# Nanobody design against a Terrabacteria response regulator transcription factor

Target, a response regulator transcription factor from the Terrabacteria group (possibly a single domain): MAAGEAVYGPHVARRLKAFFTAGAGMAAKPFPELSDGEREVLRLVAAGLGNQAIAQRLHLSEKTVRNRVSTIFTKLDVANRAEAIVKARQGGLN

Starting nanobody binder, numbered sequentially: DVQLQASGGGSVQAGGSLRLSCVASQNILDFRSMGWYRQVPGSQRERVALIGPVITLYAGSVEGRFTISRDNAKNSIYLQMNNLKPEDSAVYYCRAKSSLEYWGQGTQVTVSS

Structure prediction before any mutation:
Amino acid sequence: MAAGEAVYGPHVARRLKAFFTAGAGMAAKPFPELSDGEREVLRLVAAGLGNQAIAQRLHLSEKTVRNRVSTIFTKLDVANRAEAIVKARQGGLN
Amino acid sequence: DVQLQASGGGSVQAGGSLRLSCVASQNILDFRSMGWYRQVPGSQRERVALIGPVITLYAGSVEGRFTISRDNAKNSIYLQMNNLKPEDSAVYYCRAKSSLEYWGQGTQVTVSS
């Protein structure tokens, strides 16, 4: 599934068999290497928001958002925003 | 074209230290990130350490023992490996990522008990 996924939690076994019953988005949290806050920022990036809009939405400074976006890109091993958006959508974020 | 030259591998007893070096043929500031990966025969290549603009990441198994660093003037990254264990034995690869990814030739690290 996602790059870097294997090392978080009980692996290689964290595969969320218990979540198959729900269907919609009940698989493992997408991108387990991200914090909940980082995942939320990635979701907004995938929705097309720029850093200023994200900062306003989350009540953060633009500098904080820039740093968080950079951290996300490093954790996801992507080179730029376009790659991050593609990866987010492939991993079940929109 | 981008070339990455890794060196510094060798044999060491458990508890010992090694320092890996990776020299790039171009300015390493042009890469989004650089890192070290390792592979034992029959297994997938595993990320060991990654250095980006804001943060550095480590595999849980090496955190506290390994340190990645960057020297922009020498177009190099390094991996300082302390308190080595037999399970750290592997071929270590340097990687650079931009829109493309580039790999160096591996350097063997062997840790005997």
């Amino acid at each position: 599934m996602a790059a870097g996924e294997a090392v978080y939690g009980p692996h290689v076994a964290r595969r969320l068999k218990a979540f198959f019953t729900a269907g919609a988005g009940m698989a493992a949290k997408p991108f387990p290497e991200l914090s909940d806050g980082e995942r939320e920022v990635l979701r907004l990036v995938a929705a097309g928001l720029g850093n200023q809009a994200i900062a306003q939405r989350l009540h953060l400074s633009e500098k904080t958002v820039r740093n968080r976006v950079s951290t996300i890109f490093t954790k996801l091993d992507v080179a730029n925003r376009a790659e991050a958006i593609v990866k987010a959508r492939q991993g079940g974020l929109n | 074209d981008v070339q990455l030259q890794a060196s510094g591998g060798g044999s060491v007893q458990a508890g010992g230290s090694l320092r890996l070096s990776c020299v790039a043929s171009q300015n390493i500031l042009d890469f989004r990130s650089m890192g070290w990966y390792r592979q034992v025969p029959g297994s997938q290549r595993e990320r060991v350490a990654l250095i980006g603009p804001v943060i550095t990441l480590y595999a849980g198994s090496v955190e506290g023992r390994f340190t990645i660093s960057r020297d922009n003037a020498k177009n190099s990254i390094y991996l300082q490996m302390n308190n080595l264990k037999p399970e750290d034995s592997a071929v270590y690869y340097c990687r650079a990522k931009s829109s493309l990814e580039y790999w160096g030739q591996g350097t063997q690290v062997t840790v005997s008990s």

All structures and binding outcomes here are computed predictions, and none comes from an experiment.

## Step 1: R32->D + S33->Q

In the binder's CDR1, R32 lay against target F73 and A79 and hydrogen-bonded to T74 and the S70 backbone, while S33 only grazed target D77. With R32->D + S33->Q, the complex was predicted to be far less stable than with the starting design, the initial reference. No reliable binding mode emerged. A short acid probably could not replace arginine's reach and hydrogen-bond donors, though either mutation may have contributed.

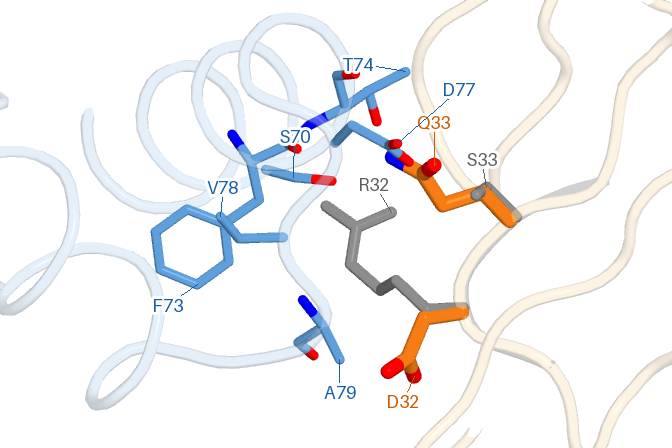
R32->D + S33->Q laid onto the reference pose near target S70, F73, T74, D77 and A79, with old side chains gray, new ones orange and target residues blue. Each close-up shows one of several predicted models, with close polar atoms joined by dashes; the text goes by what most predictions agree on, which may be fewer bonds.

## Step 2: I55->Q + R95->N

Binder I55, in CDR2, rested on target T71, T74 and K75, and R95, in CDR3, formed a salt bridge with target D77. Carrying I55->Q + R95->N, the binder was expected to bind far worse than the reference. Its position on the target was uncertain. Neutral asparagine cannot form that salt bridge, a plausible cost that could not be separated from the effect of Q55.

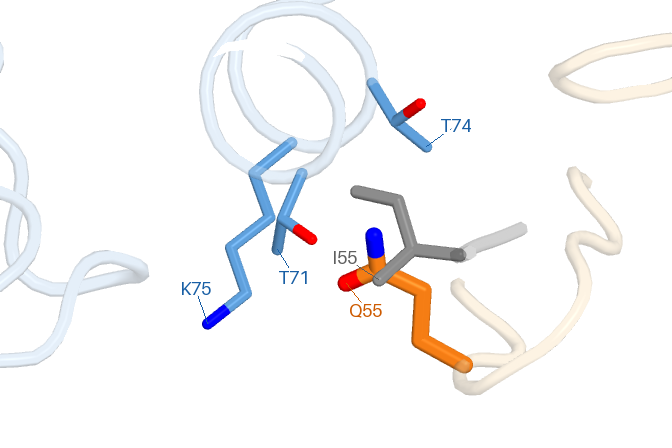
I55->Q beside target T71, T74 and K75.

## Step 3: R32->A

This mutation cut the binder side chain touching target S70, F73, T74 and A79 back to a methyl group. Edited by R32->A, the binder was predicted to bind much less strongly, and it could not be docked with confidence. The starting interface apparently depended on arginine's hydrogen bonds, its nonpolar stem or both.

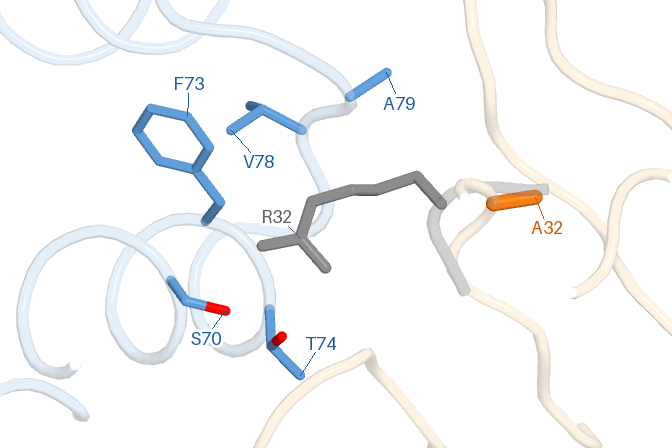
R32->A near target S70, F73, T74 and A79.

## Step 4: P53->T

Binder P53, in CDR2, made only glancing contact with target S70 and T74. The P53->T variant was modelled as looser than the reference. T53 hydrogen-bonded to target S70, and binder R32 gained a hydrogen bond to the same serine. These gains did not explain the result, but proline may have been holding the loop in a useful shape.

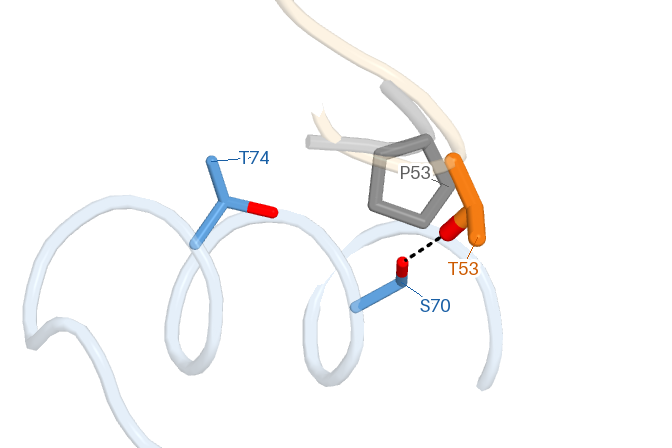
P53->T beside target S70 and T74.

## Step 5: R32->E

Here the binder arginine spanning target S70, F73, T74 and A79 became an acid of intermediate length. The binder bearing R32->E was predicted to engage the target far less tightly than the reference did. No dependable pose was found. Glutamate lacks arginine's donors, and its charge probably suited neither the nonpolar F73 and A79 nor the target's nearby D77 and E83.

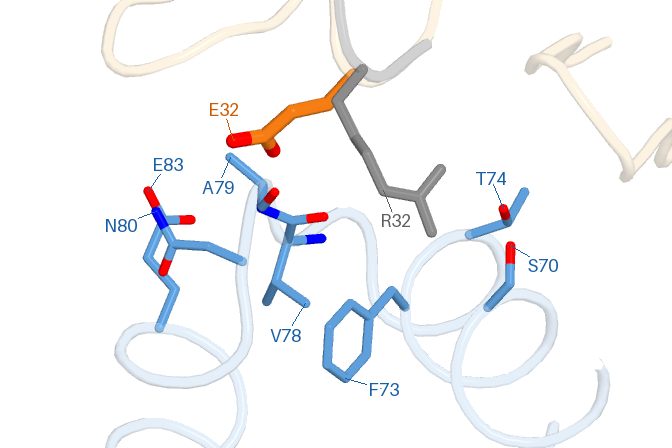
R32->E laid onto the reference pose near target S70, F73, T74, A79 and E83.

## Step 6: L57->E

Binder L57, in CDR2, sat against target T74 and K75. Once the binder acquired L57->E, the complex was computed to be less stable, and its arrangement was unresolved. Although glutamate could in principle pair with K75, leucine's fit against the threonine and the lysine's hydrocarbon stem seemed to matter more.

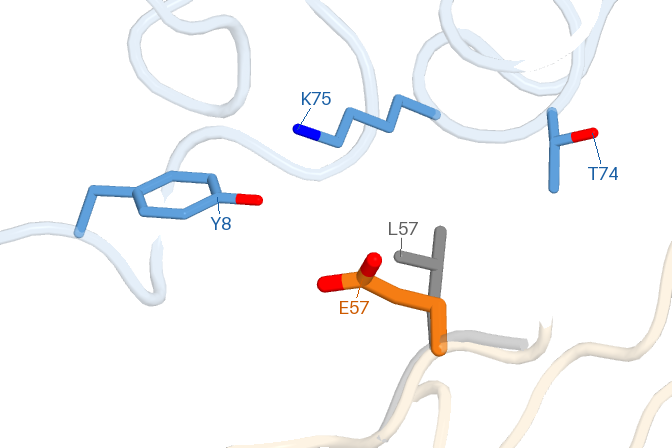
L57->E laid onto the reference pose near target Y8, T74 and K75.

## Step 7: R32->N + L50->K

Binder R32 contacted target S70, F73, T74 and A79, whereas L50, in CDR2, touched only T74. Carrying R32->N + L50->K, the binder was predicted to bind better, and it became the reference.

N32 kept only the A79 contact. K50 still lay against target T74, and added a hydrogen bond to its backbone and a salt bridge with D77. Lysine suits such a site because its stem is nonpolar and its charged tip donates hydrogen bonds. Those bonds may have outweighed the contacts lost at position 32, but neither mutation was tried alone.

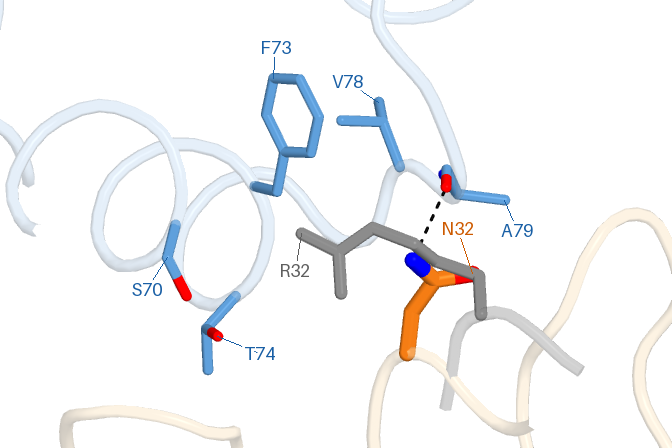
R32->N near target S70, F73, T74 and A79.

## Step 8: N32->P + I55->L

Binder N32 touched target A79, and I55 covered T71, T74 and K75. Edited by N32->P + I55->L, the binder was expected to bind much less strongly than the reference. The prediction did not settle on a pose. Proline may have distorted CDR1, or leucine's different branching may have fitted the target helix poorly.

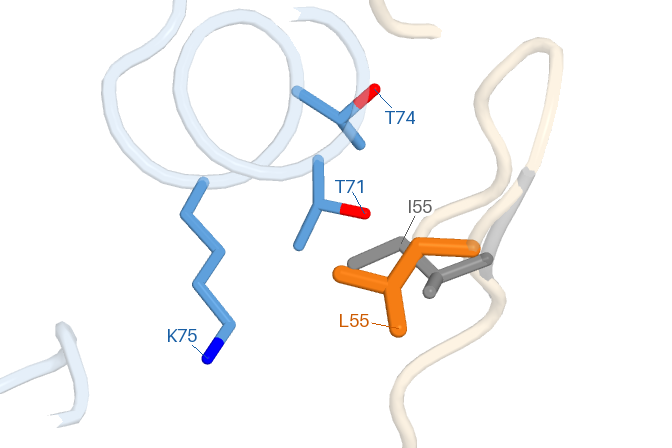
I55->L beside target T71, T74 and K75.

## Step 9: I55->A

This mutation shortened the binder isoleucine resting on target T71, T74 and K75. The I55->A variant was predicted to be about on par with the reference, and was not carried forward. A55 reached only T71, which suggested that isoleucine's other contacts added little in this design.

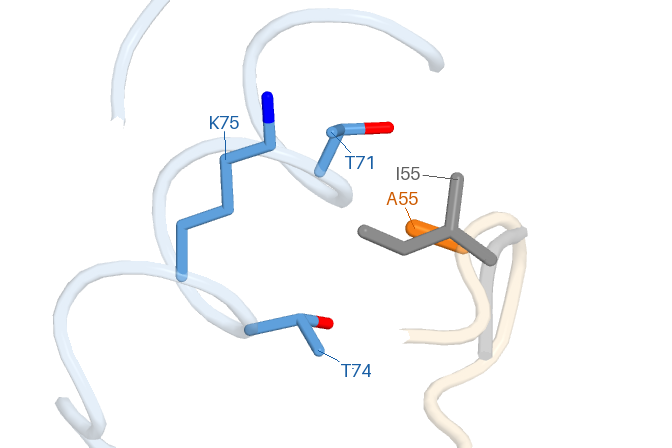
I55->A beside target T71, T74 and K75.

## Step 10: E101->V

Binder E101, in CDR3, had no persistent contact with the target. The binder bearing E101->V was modelled as engaging far less tightly than the reference, with no trustworthy pose. Direct contacts offered no explanation. The glutamate may have supported the loop's shape or helped to position the binder's neighboring basic residues.

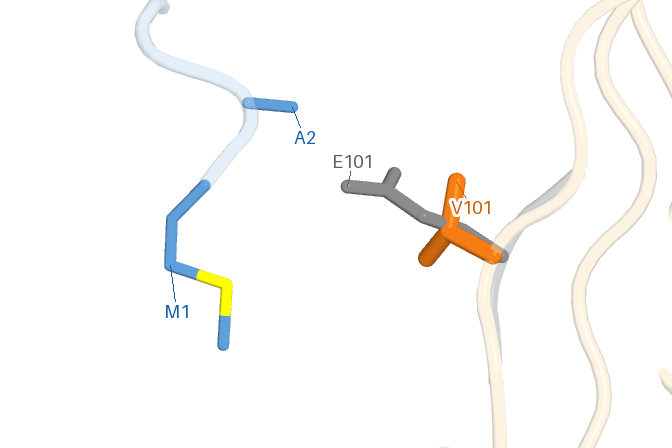
E101->V laid onto the reference pose, with target M1 and A2.

## Step 11: I55->L + Y58->L

Binder I55 lay on target T71, T74 and K75, while Y58, also in CDR2, had no lasting target contact. With I55->L + Y58->L, the complex was predicted to be far less stable. The binder shifted on the target: L55 kept T71 and K75 but lost T74, and L58 made no regular contact. Since alanine had also lost T74 at no evident cost, leucine's shape at 55 or lost loop support at 58 seemed likelier causes.

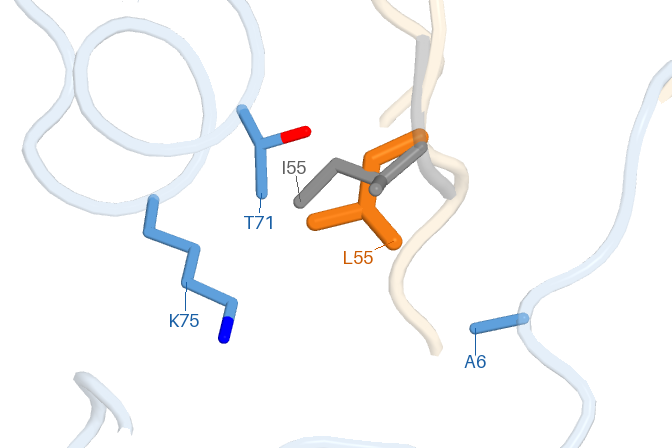
I55->L near target A6, T71 and K75, with the old binder laid onto the new pose.

## Step 12: P53->S + L57->F

Binder P53 brushed target S70 and T74, and L57 rested against T74 and K75. Carrying P53->S + L57->F, the binder was computed to bind far worse than the reference. Its placement was unclear. Serine could have loosened CDR2 and the aromatic ring could have crowded the target helix, but the pair did not distinguish these possibilities.

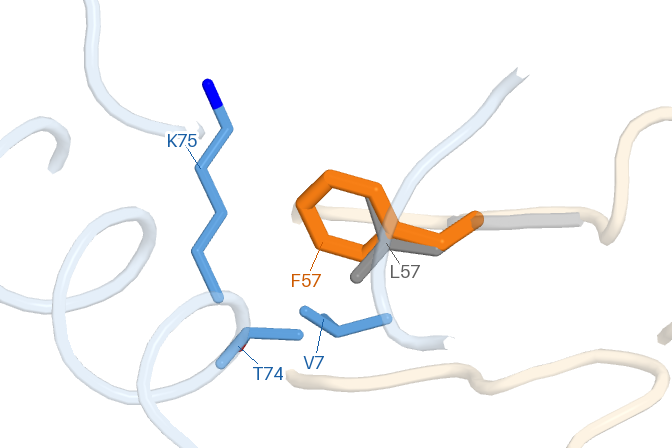
L57->F laid onto the reference pose near target V7, T74 and K75.

## Step 13: N32->Q

Binder N32 reached only target A79, and this mutation lengthened it by one methylene. Edited by N32->Q, the binder was predicted to bind more strongly, and it became the reference, with K50 retained.

Q32 lay against both F73 and A79 of the target and hydrogen-bonded to T74. The extra length probably let a neutral amide recover much of what the original arginine had done.

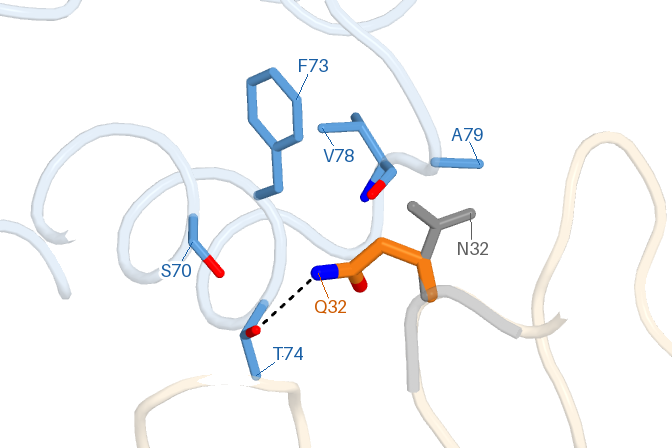
N32->Q near target S70, F73, T74 and A79.

## Step 14: L57->D

This mutation put a short acid in place of the binder leucine on target T74 and K75. The L57->D variant was modelled as far looser than the reference and had no well-defined pose. As with glutamate, a carboxylate seemed a poor substitute for nonpolar contact, even beside a lysine.

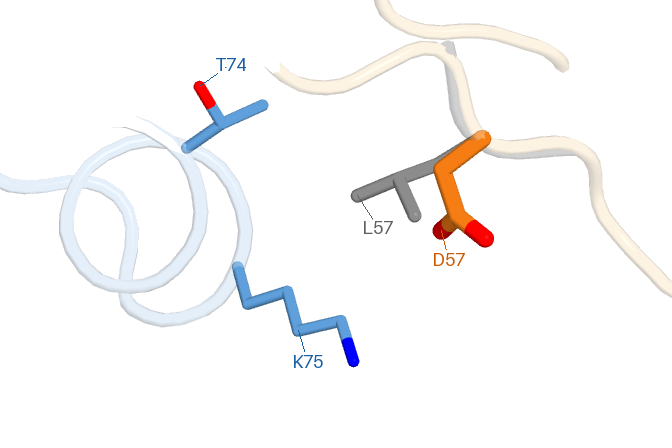
L57->D laid onto the reference pose beside target T74 and K75.

## Step 15: Q32->A + I55->A

Binder Q32 contacted target F73, A79 and T74, and I55 contacted T71, T74 and K75. The binder bearing Q32->A + I55->A was predicted to engage about as tightly as the reference, which stayed unchanged.

A32 kept only target A79 and A55 only T71, while binder V54 gained contact with S70. Smaller side chains may have let the loops settle differently. Alanine at 32 had been very costly in step 3, so its effect evidently depended on the surrounding residues, perhaps K50 or A55.

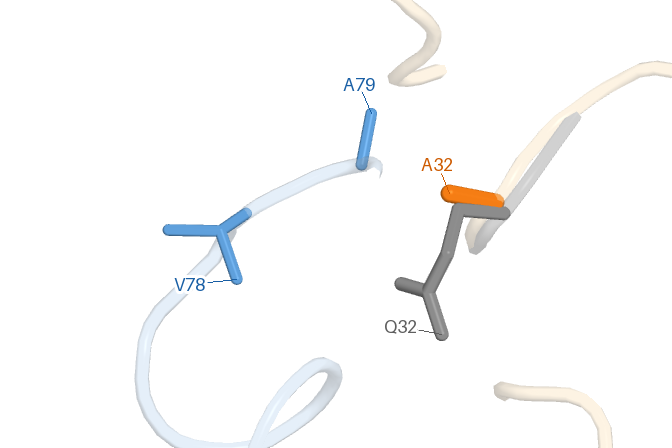
Q32->A near target V78 and A79, with the old binder laid onto the new pose.

## Step 16: K50->H + I55->T

Binder K50 touched target T74, hydrogen-bonded to its backbone and paired with D77, while I55 sat on T71, T74 and K75. After K50->H + I55->T, the complex was expected to be far less stable, and no convincing pose remained. Histidine is shorter than lysine and mostly uncharged, so a lost salt bridge was plausible, although the polar T55 may have shared responsibility.

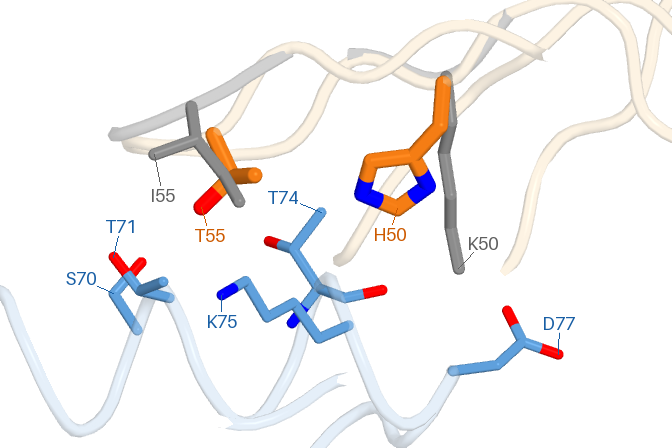
K50->H + I55->T laid onto the reference pose near target S70, T71, T74, K75 and D77.

## Step 17: L57->Y

Here a large aromatic residue replaced the binder leucine against target T74 and K75. Carrying L57->Y, the binder was predicted to bind far worse than the reference. It could not be placed reliably. Together with the acidic variants, this suggested that the site needed both leucine's nonpolar character and its moderate size.

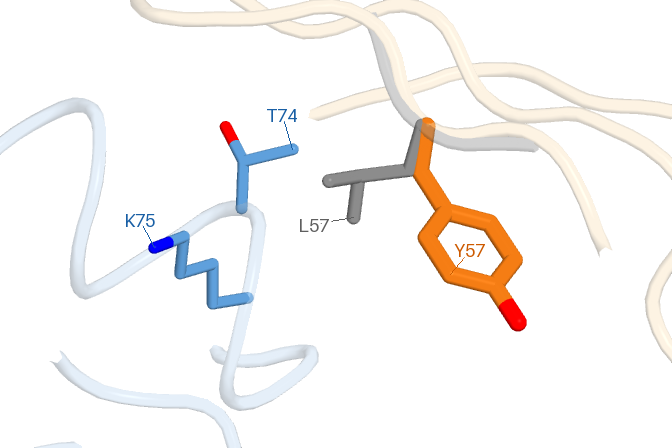
L57->Y laid onto the reference pose beside target T74 and K75.

## Step 18: R95->K

Binder R95 formed a salt bridge with target D77, and this mutation preserved its charge. Edited by R95->K, the binder was computed to bind less strongly than the reference. K95 still paired with D77, but binder E101 now lay close to that target aspartate. Repulsion between the two acids, or the loss of arginine's broader hydrogen-bonding group, may have accounted for the difference.

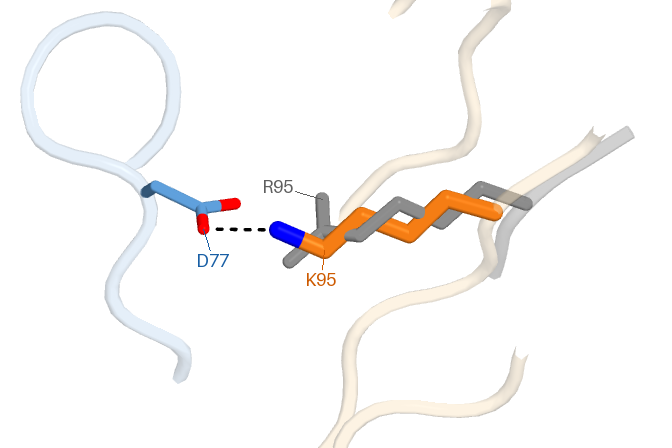
R95->K beside target D77.

## The best design

The best design came from step 13 and differed from the start by R32->Q + L50->K. It was predicted to bind far better than the starting nanobody, with moderate confidence in the modelled interface.

Final sequence: DVQLQASGGGSVQAGGSLRLSCVASQNILDFQSMGWYRQVPGSQRERVAKIGPVITLYAGSVEGRFTISRDNAKNSIYLQMNNLKPEDSAVYYCRAKSSLEYWGQGTQVTVSS

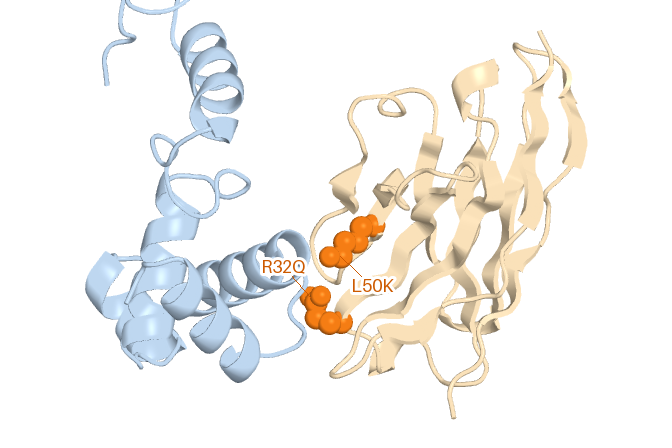
The whole final complex, with the target pale blue, the binder pale orange and the side chains that differ from the start as orange spheres.

## What the predictions favored on this target

The binder covered a helical face of the target from N67 to K75, the loop from D77 to A79, and helical E83. The predictions favored positive charge facing the acidic residues. Binder K50 and R95 both paired with target D77, with arginine preferred to lysine at 95. Binder K97, never varied, paired with E83 and lay against V78.

At binder position 32, glutamine was favored over asparagine, reaching target F73 and A79 while hydrogen-bonding to T74. Along the helix, aliphatic side chains made the contacts: binder V54 on target N67, I55 on T71, T74 and K75, and L57 on T74 and K75. Position 55 tolerated alanine, whereas no replacement tried at 57 matched leucine.

The predictions argued against acids at binder positions 32 and 57, tyrosine at 57, threonine at 53 and valine at 101. The last two showed that residues with little or no target contact could still matter. Proline at 32, histidine at 50, asparagine at 95, phenylalanine at 57, and leucine, glutamine or threonine at 55 appeared only in unfavorable pairs, so the case against each was less certain.